# A helical minibinder against Coxiella burnetii YbeY

The starting design was a 65-residue minibinder that laid two helices against the endoribonuclease YbeY of Coxiella burnetii.

Target sequence: MISIDVQHATQFEDLPSLSNIEQWVETALQFIVTDKNKSALTIRFIDKEESTELNEHYRHKKGPTNVLSFPDEPIPGFPSESFGDLAICAPLVAEEAHAQHKTTEAHFAHLITHGFLHLLGYDHVENEDAEEMENLEIKILSQLGFENPYEE

Starting binder sequence: MSPAEEVAEKIRYLIEKLEASDDSDERREIRRLLRFLAIRFLIIANRGDLYELEKELGFDLEFFQ

Co-folded model of the target and the binder:
């Protein structure tokens, strides 16, 4: 069972419930072999101002972004229980969902799954790695009852 | 233990290792890890926890950046 610390640092009101987030992450874990010591995750829902600050300061990119992932690096001699942290720009996720004709719930589920896979070391930079990660996301989301986010 | 408290414990652990290390490769790796941990703490810790840790350490976590 995973422990999820949800931090509400946003004015946006229509956030996914803790029980939905737990279901999404627990479902993702069914498809993945992970470090047995890791059982915790932090998700911080933020507004555009904080997202812009984090993206510019730590990624050197302008403007807000939908999800930032901060994985827990292994430390020799210090076992860790955390997968790391996700910072999710809630109003941007909602805007993207609207633009893509998706429910906000479906788009949050996709981006939380996506960010969690990044914490686990999946990468979408190279074409072959991106296909593997996207296929895994599709399988996880399909089991949750969500449509393929990469169609069209 | 809260996620912020776990990160703080890792920071303390690595500072102690850094102070004890005279190997330049090990010191470089410890500093890299401290940079990542400082970033995470600055994001997820509340203001009180940040103030108390920086007071304990005697410097701001931005030092590692």

The first helix followed a target loop, with binder Lys10, Tyr13 and Leu14 gathered around target Ile75. The second brought binder Ile39 and Ile43 against target Phe70, while binder Arg40 formed salt bridges with target Asp72 and Asp85.

All structures and effects on binding described here were computed, not measured. Each mutant was made from, and compared with, the best design so far, called the parent.

## Gln65 to Phe

The binder's last residue, Gln65, only grazed target Tyr58. Its mutation to Phe was predicted to impair binding. The new ring did rest against Tyr58, so the contacts offered no explanation, and Gln65 stayed.

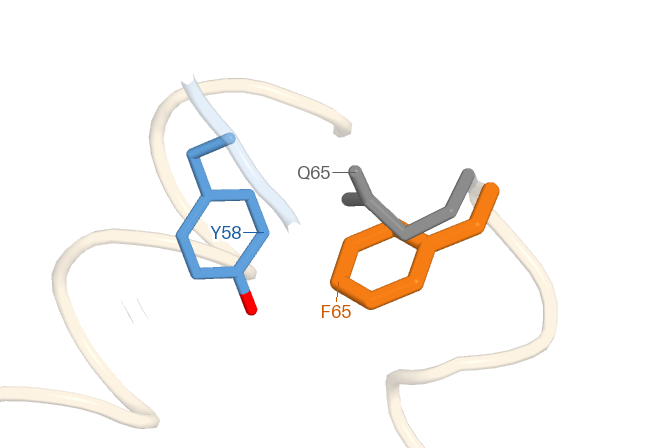
Gln65 to Phe beside target Tyr58, with the old side chain in gray, the new one in orange and the target in blue. Each close-up shows one of several predicted models, with close polar atoms joined by dashes; a bond that most other predictions lack is treated as absent in the text.

## Ile39 to Trp

In the binder's second helix, Ile39 lay against target Tyr58 and Phe70. With Trp in its place, predicted binding was much weaker. The indole met target His57 and Tyr58 but not Phe70, and binder Arg40 lost its packing against target Asp72. Ile, which probably fitted this aromatic surface better, was retained.

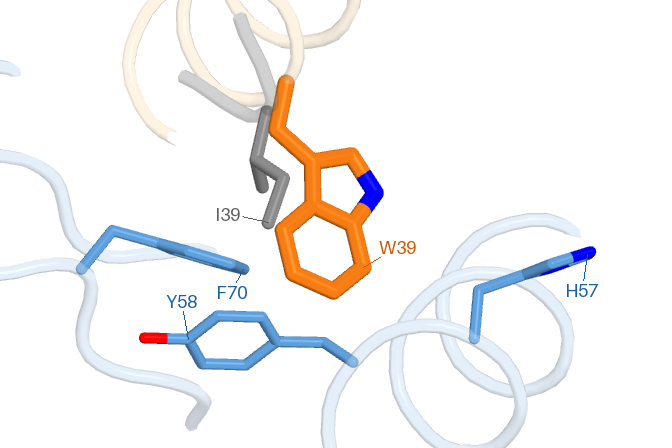
Ile39 to Trp, with target His57, Tyr58 and Phe70.

## Ile44 to Gln

Binder Ile44 touched target Thr42 and Asp85, and its backbone hydrogen-bonded to target Gln7. Predicted affinity fell on mutation to Gln. The amide hydrogen-bonded to Asp85, but the binder shifted, losing hydrogen bonds to Gln7 and to the backbone of target Pro76 and Glu81. The new bond apparently did not repay that rearrangement, and the mutant was dropped.

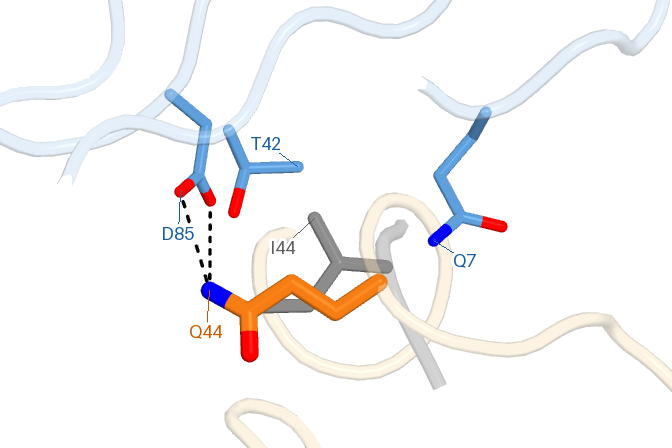
Ile44 to Gln, with target Gln7, Thr42 and Asp85.

## Arg40 to Lys and Gln65 to Met

Binder Arg40 lay on target Phe70 while linking Asp72 and Asp85, and binder Gln65 skimmed target Tyr58. Changing them to Lys and Met had a strongly negative predicted effect. Lys40 held only Asp85, and Met65 touched target His57. An amine probably cannot span the aspartates as a broad guanidinium group can, although neither mutation was tested alone. Both were discarded.

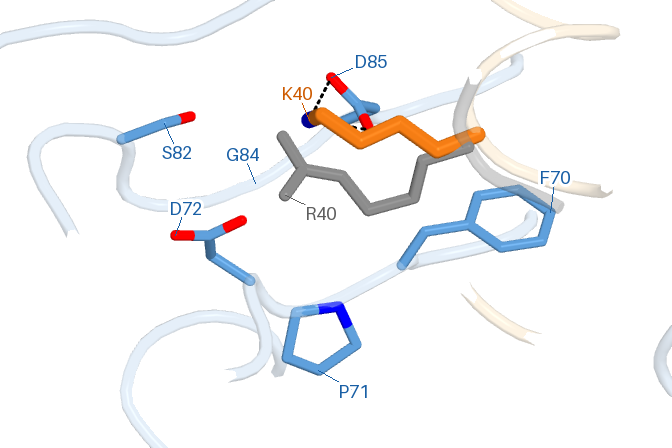
Arg40 to Lys, with target residues including Phe70, Asp72 and Asp85.

## Tyr13 to Phe and Phe36 to Asn

Binder Tyr13 rested on target Ile75 and Phe78 and hydrogen-bonded to the Pro76 backbone, while binder Phe36 hardly reached target Glu73. Mutating them to Phe and Asn, respectively, was predicted to improve binding, and this mutant became the parent.

Phe13 kept the hydrophobic contacts, lost the hydrogen bond and added packing against target Gly77. Asn36 hydrogen-bonded to Glu73. An amide plausibly suited that carboxylate better than a phenyl ring did, but this mutant alone could not apportion the gain.

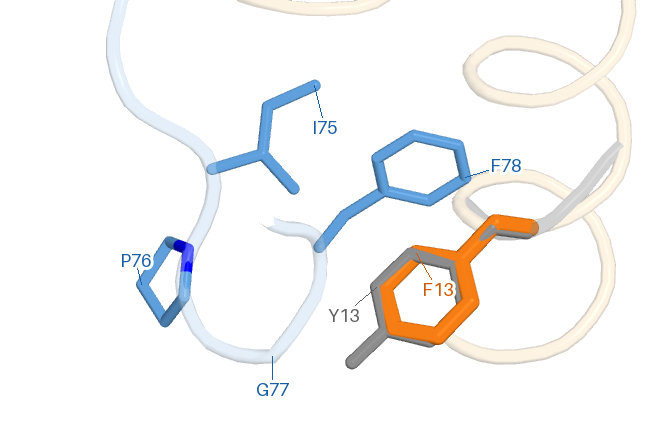
Tyr13 to Phe, with target Ile75, Pro76, Gly77 and Phe78.

## Glu6 to Tyr and Ile43 to Trp

Binder Glu6 hydrogen-bonded to target Ser80 and the Glu81 backbone, and binder Ile43 sat against target Leu54 and Phe70. Introducing Tyr6 and Trp43 together was predicted to be very harmful, and the parent stood.

Both rings found extra partners, including hydrogen bonds from Tyr6 to target Asp72 and from Trp43 to target Glu50. However, binder Ile39 and Arg40 lost their packing against target Phe70 and Asp72, respectively. The bulk of either ring may have disturbed these neighbours.

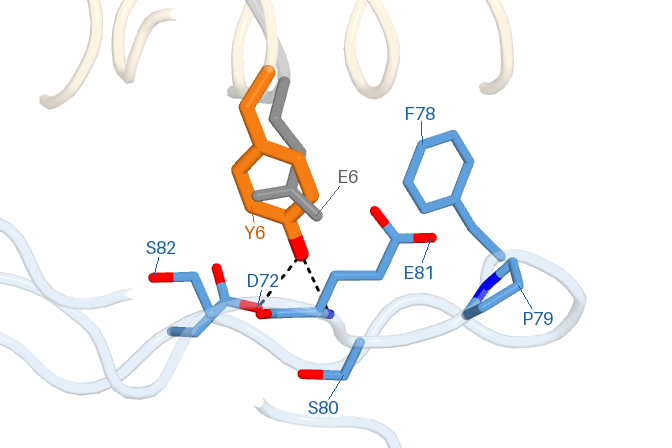
Glu6 to Tyr, with target Asp72 and the loop from Phe78 to Ser82.

## Leu14 to Phe

Leu14, in the binder's first helix, contacted target Ile75. Predicted affinity fell sharply with Phe, so Leu was kept. The ring still touched Ile75, but along the helix binder Pro3, Glu9 and Lys10 parted from target Asp5, Phe78 and Ser80, respectively. The larger side chain may have nudged the helix away.

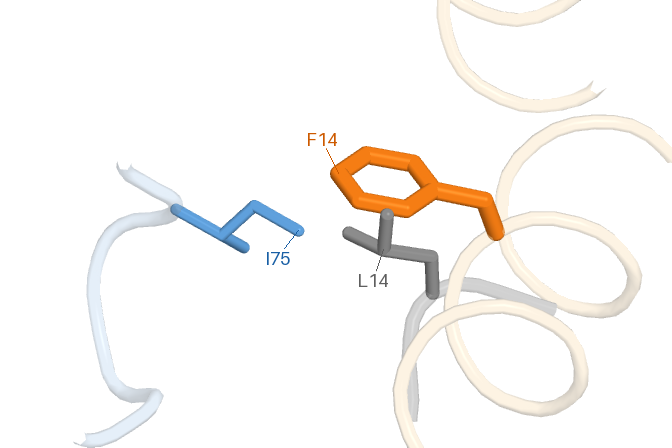
Leu14 to Phe, with target Ile75.

## Ile39 to Leu and Arg40 to Gln

These adjacent binder residues shared target Phe70, with Ile39 also touching Tyr58 and Arg40 pairing with the aspartates. The mutant carrying Leu39 and Gln40 had far weaker predicted binding and was set aside. Leu39 retained only Tyr58, and neutral Gln40 hydrogen-bonded to target Asp85. Losing Phe70 and the salt bridges was the likely cause, though each mutation's share was unknown.

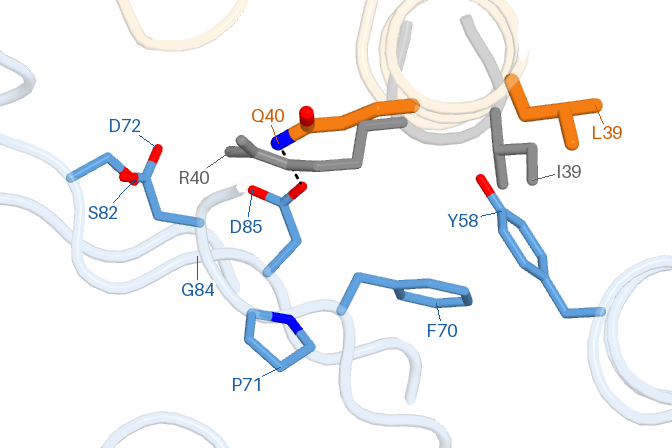
Arg40 to Gln and Ile39 to Leu, with target residues including Tyr58, Phe70, Asp72 and Asp85.

## Leu42 to Ala and Glu62 to Lys

Binder Leu42 and Glu62 made only glancing contact with target Tyr58 and His57, respectively. Their replacement by Ala and Lys was predicted to impair binding severely, and neither was adopted. The new residues had no lasting target contact, which left so large a loss unexplained. Leu42 may have supported the binder's own fold, or the charge reversal may have been unfavorable.

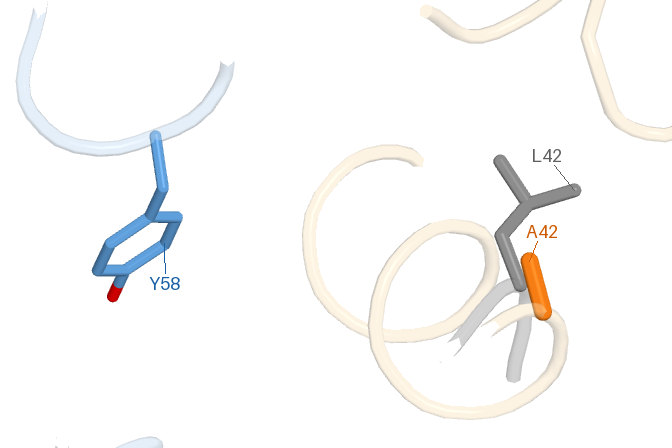
Leu42 to Ala, with target Tyr58.

## Lys10 to Leu

Binder Lys10 lay along target Ile75 and Phe78, forming a salt bridge with Asp72 and a hydrogen bond with Ser80. The predicted effect of Leu was strongly negative, and Lys remained. Leu still covered Ile75 and Phe78 but could make neither polar interaction, and binder Arg40 left target Phe70. The site seemed to need the charged tip as well as the hydrocarbon stem.

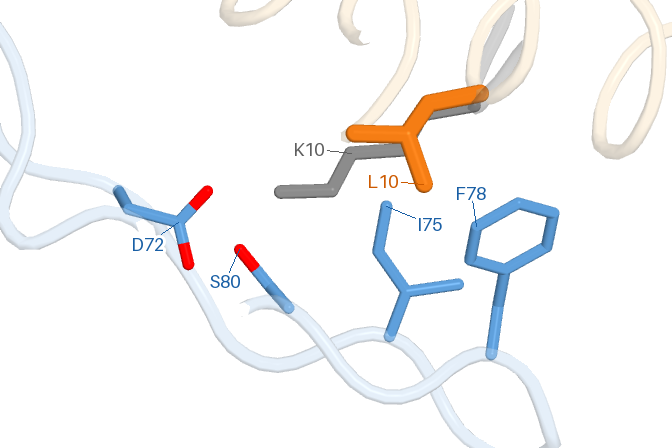
Lys10 to Leu, with target Asp72, Ile75, Phe78 and Ser80.

## Glu6 to Lys

Binder Glu6 was still hydrogen-bonded to target Ser80 and the Glu81 backbone. Predicted affinity rose when it became Lys, and the mutation was carried forward. Lys6 rested against Glu81 without those bonds, while binder Lys10 exchanged its Ser80 hydrogen bond for a salt bridge with Glu81. A positive charge probably suited this acidic region better than a negative one.

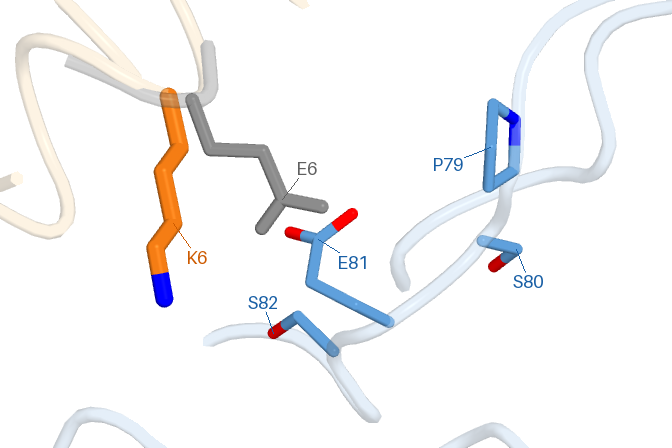
Glu6 to Lys, with target Pro79, Ser80, Glu81 and Ser82.

## Phe13 to Tyr

In the new parent, binder Phe13 touched target Ile75, Gly77 and Phe78. Restoring Tyr left predicted binding about the same, so Phe stayed. The hydrogen bond to the target Pro76 backbone returned, while the Gly77 contact and the bridge from binder Lys10 to target Glu81 disappeared. That bridge therefore seemed dispensable, and Asn36 became the likelier source of the earlier paired gain.

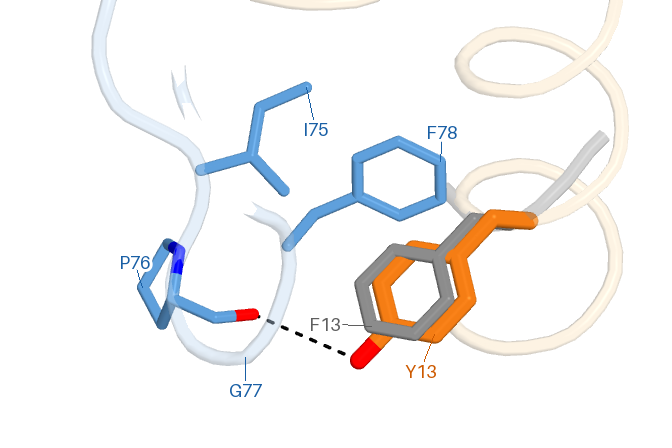
Phe13 to Tyr, with target Ile75, Pro76, Gly77 and Phe78.

## Glu16 to Ala and Phe63 to Trp

Neither Glu16 in the binder's first helix nor Phe63 in its tail consistently reached the target. Substituting Ala and Trp was predicted to be harmless but brought no gain, so the parent was unchanged. The new residues also stayed clear of the target, which probably explained the indifference.

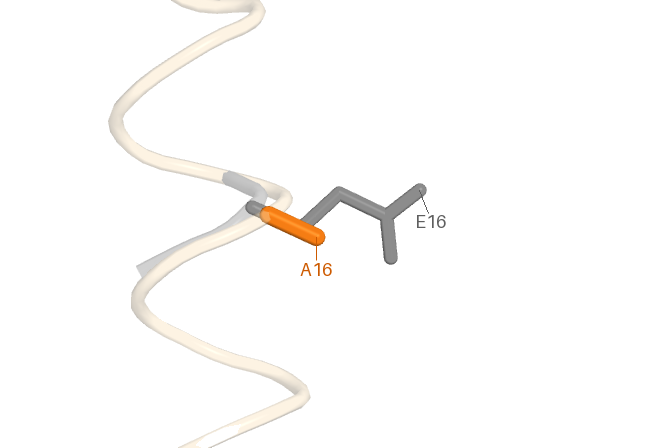
Glu16 to Ala, with no target residue near enough to be drawn.

## Ile43 to Val

Binder Ile43 contacted target Leu54 and Phe70. Shortening it to Val had an essentially neutral predicted effect, and Ile was retained. Val reached the same partners, suggesting that a smaller branched side chain sufficed.

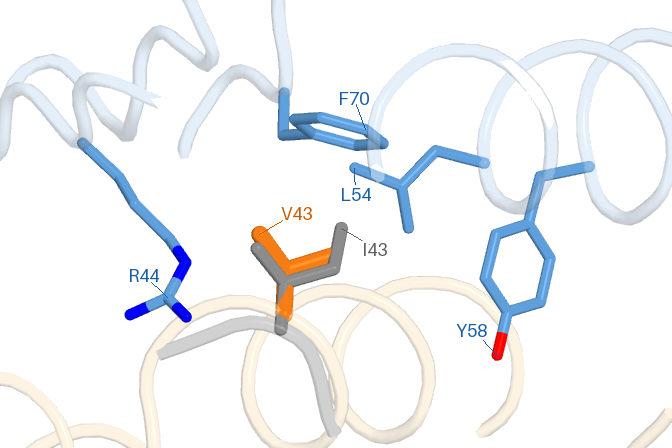
Ile43 to Val, with target Arg44, Leu54, Tyr58 and Phe70.

## Phe64 to Pro

Phe64, in the binder's tail, had no persistent target partner. Predicted binding was weaker with Pro, which was rejected. Pro gained no partner, and binder Lys10 lost its bridge to target Glu81. Because that loss had been tolerated before, the contacts did not explain the result. Proline may have altered the tail's conformation.

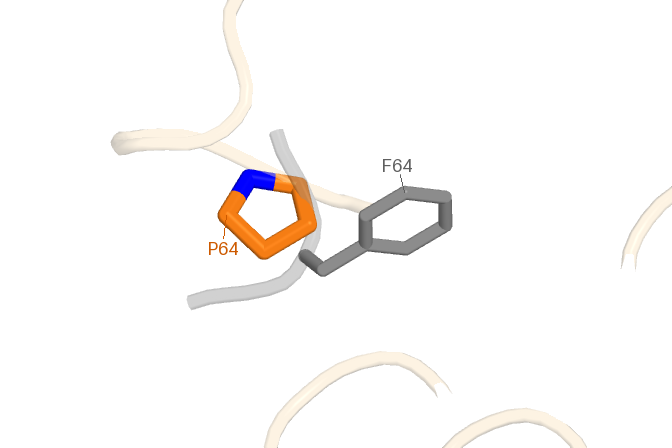
Phe64 to Pro, with no target residue close enough to be shown.

## Pro3 to Ser and Ile39 to Phe

Binder Pro3 touched target Asp5, and binder Ile39 lay on target Tyr58 and Phe70. Together, Ser3 and Phe39 were predicted to be harmful, and neither was kept. Ser3 hydrogen-bonded to target Asp5 and Thr42, and Phe39 added target Leu54 and His57 to the existing partners. Binder Ile44, however, lost target Asp85. The larger ring may have unsettled the second helix, but its effect was not isolated.

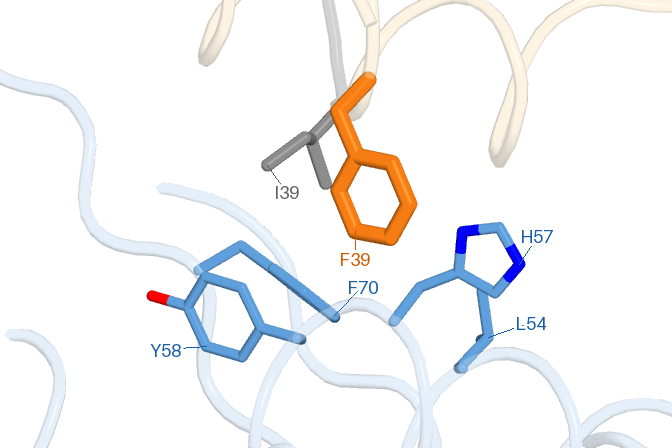
Ile39 to Phe, with target Leu54, His57, Tyr58 and Phe70.

## The design with Glu6 to Lys, Tyr13 to Phe and Phe36 to Asn

The best design carried these three mutations. Its predicted binding was stronger than that of the starting design, and its interface was modelled with confidence.

Final binder sequence: MSPAEKVAEKIRFLIEKLEASDDSDERREIRRLLRNLAIRFLIIANRGDLYELEKELGFDLEFFQ

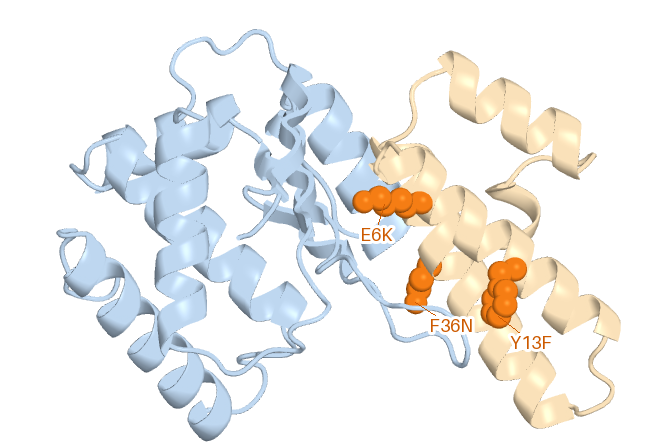
The whole final complex, with the target in pale blue, the binder in pale orange and side chains that differ from the start as orange spheres.

## What YbeY wants from a binder

The predictions favored positive and polar side chains facing the target's acidic residues. Binder Lys10 and Arg40 appeared central, pairing with target Asp72 and, for Arg40, also Asp85, while covering nearby hydrophobic side chains. Lys was preferred to Glu at binder position 6, beside target Glu81, and Asn probably to Phe at position 36, beside target Glu73.

At the hydrophobic contacts, the predictions mostly favored moderate size: binder Leu14 on target Ile75, Ile39 on Tyr58 and Phe70, and Ile or Val at position 43 on Leu54 and Phe70. Ile outperformed Gln at binder position 44, while either Phe or Tyr served at position 13, against target Ile75 and Phe78.

The changes to avoid, on these predictions, were removal of the Lys10 charge and bulky aromatics at binder positions 14 and 39. Paired mutations also cast doubt on replacing Arg40 or placing Trp at position 43. Peripheral sites were not automatically safe, as Pro64, Phe65 and the Ala42 and Lys62 pair showed. Extra contacts at a mutated residue often accompanied weaker predicted binding when established contacts elsewhere were lost.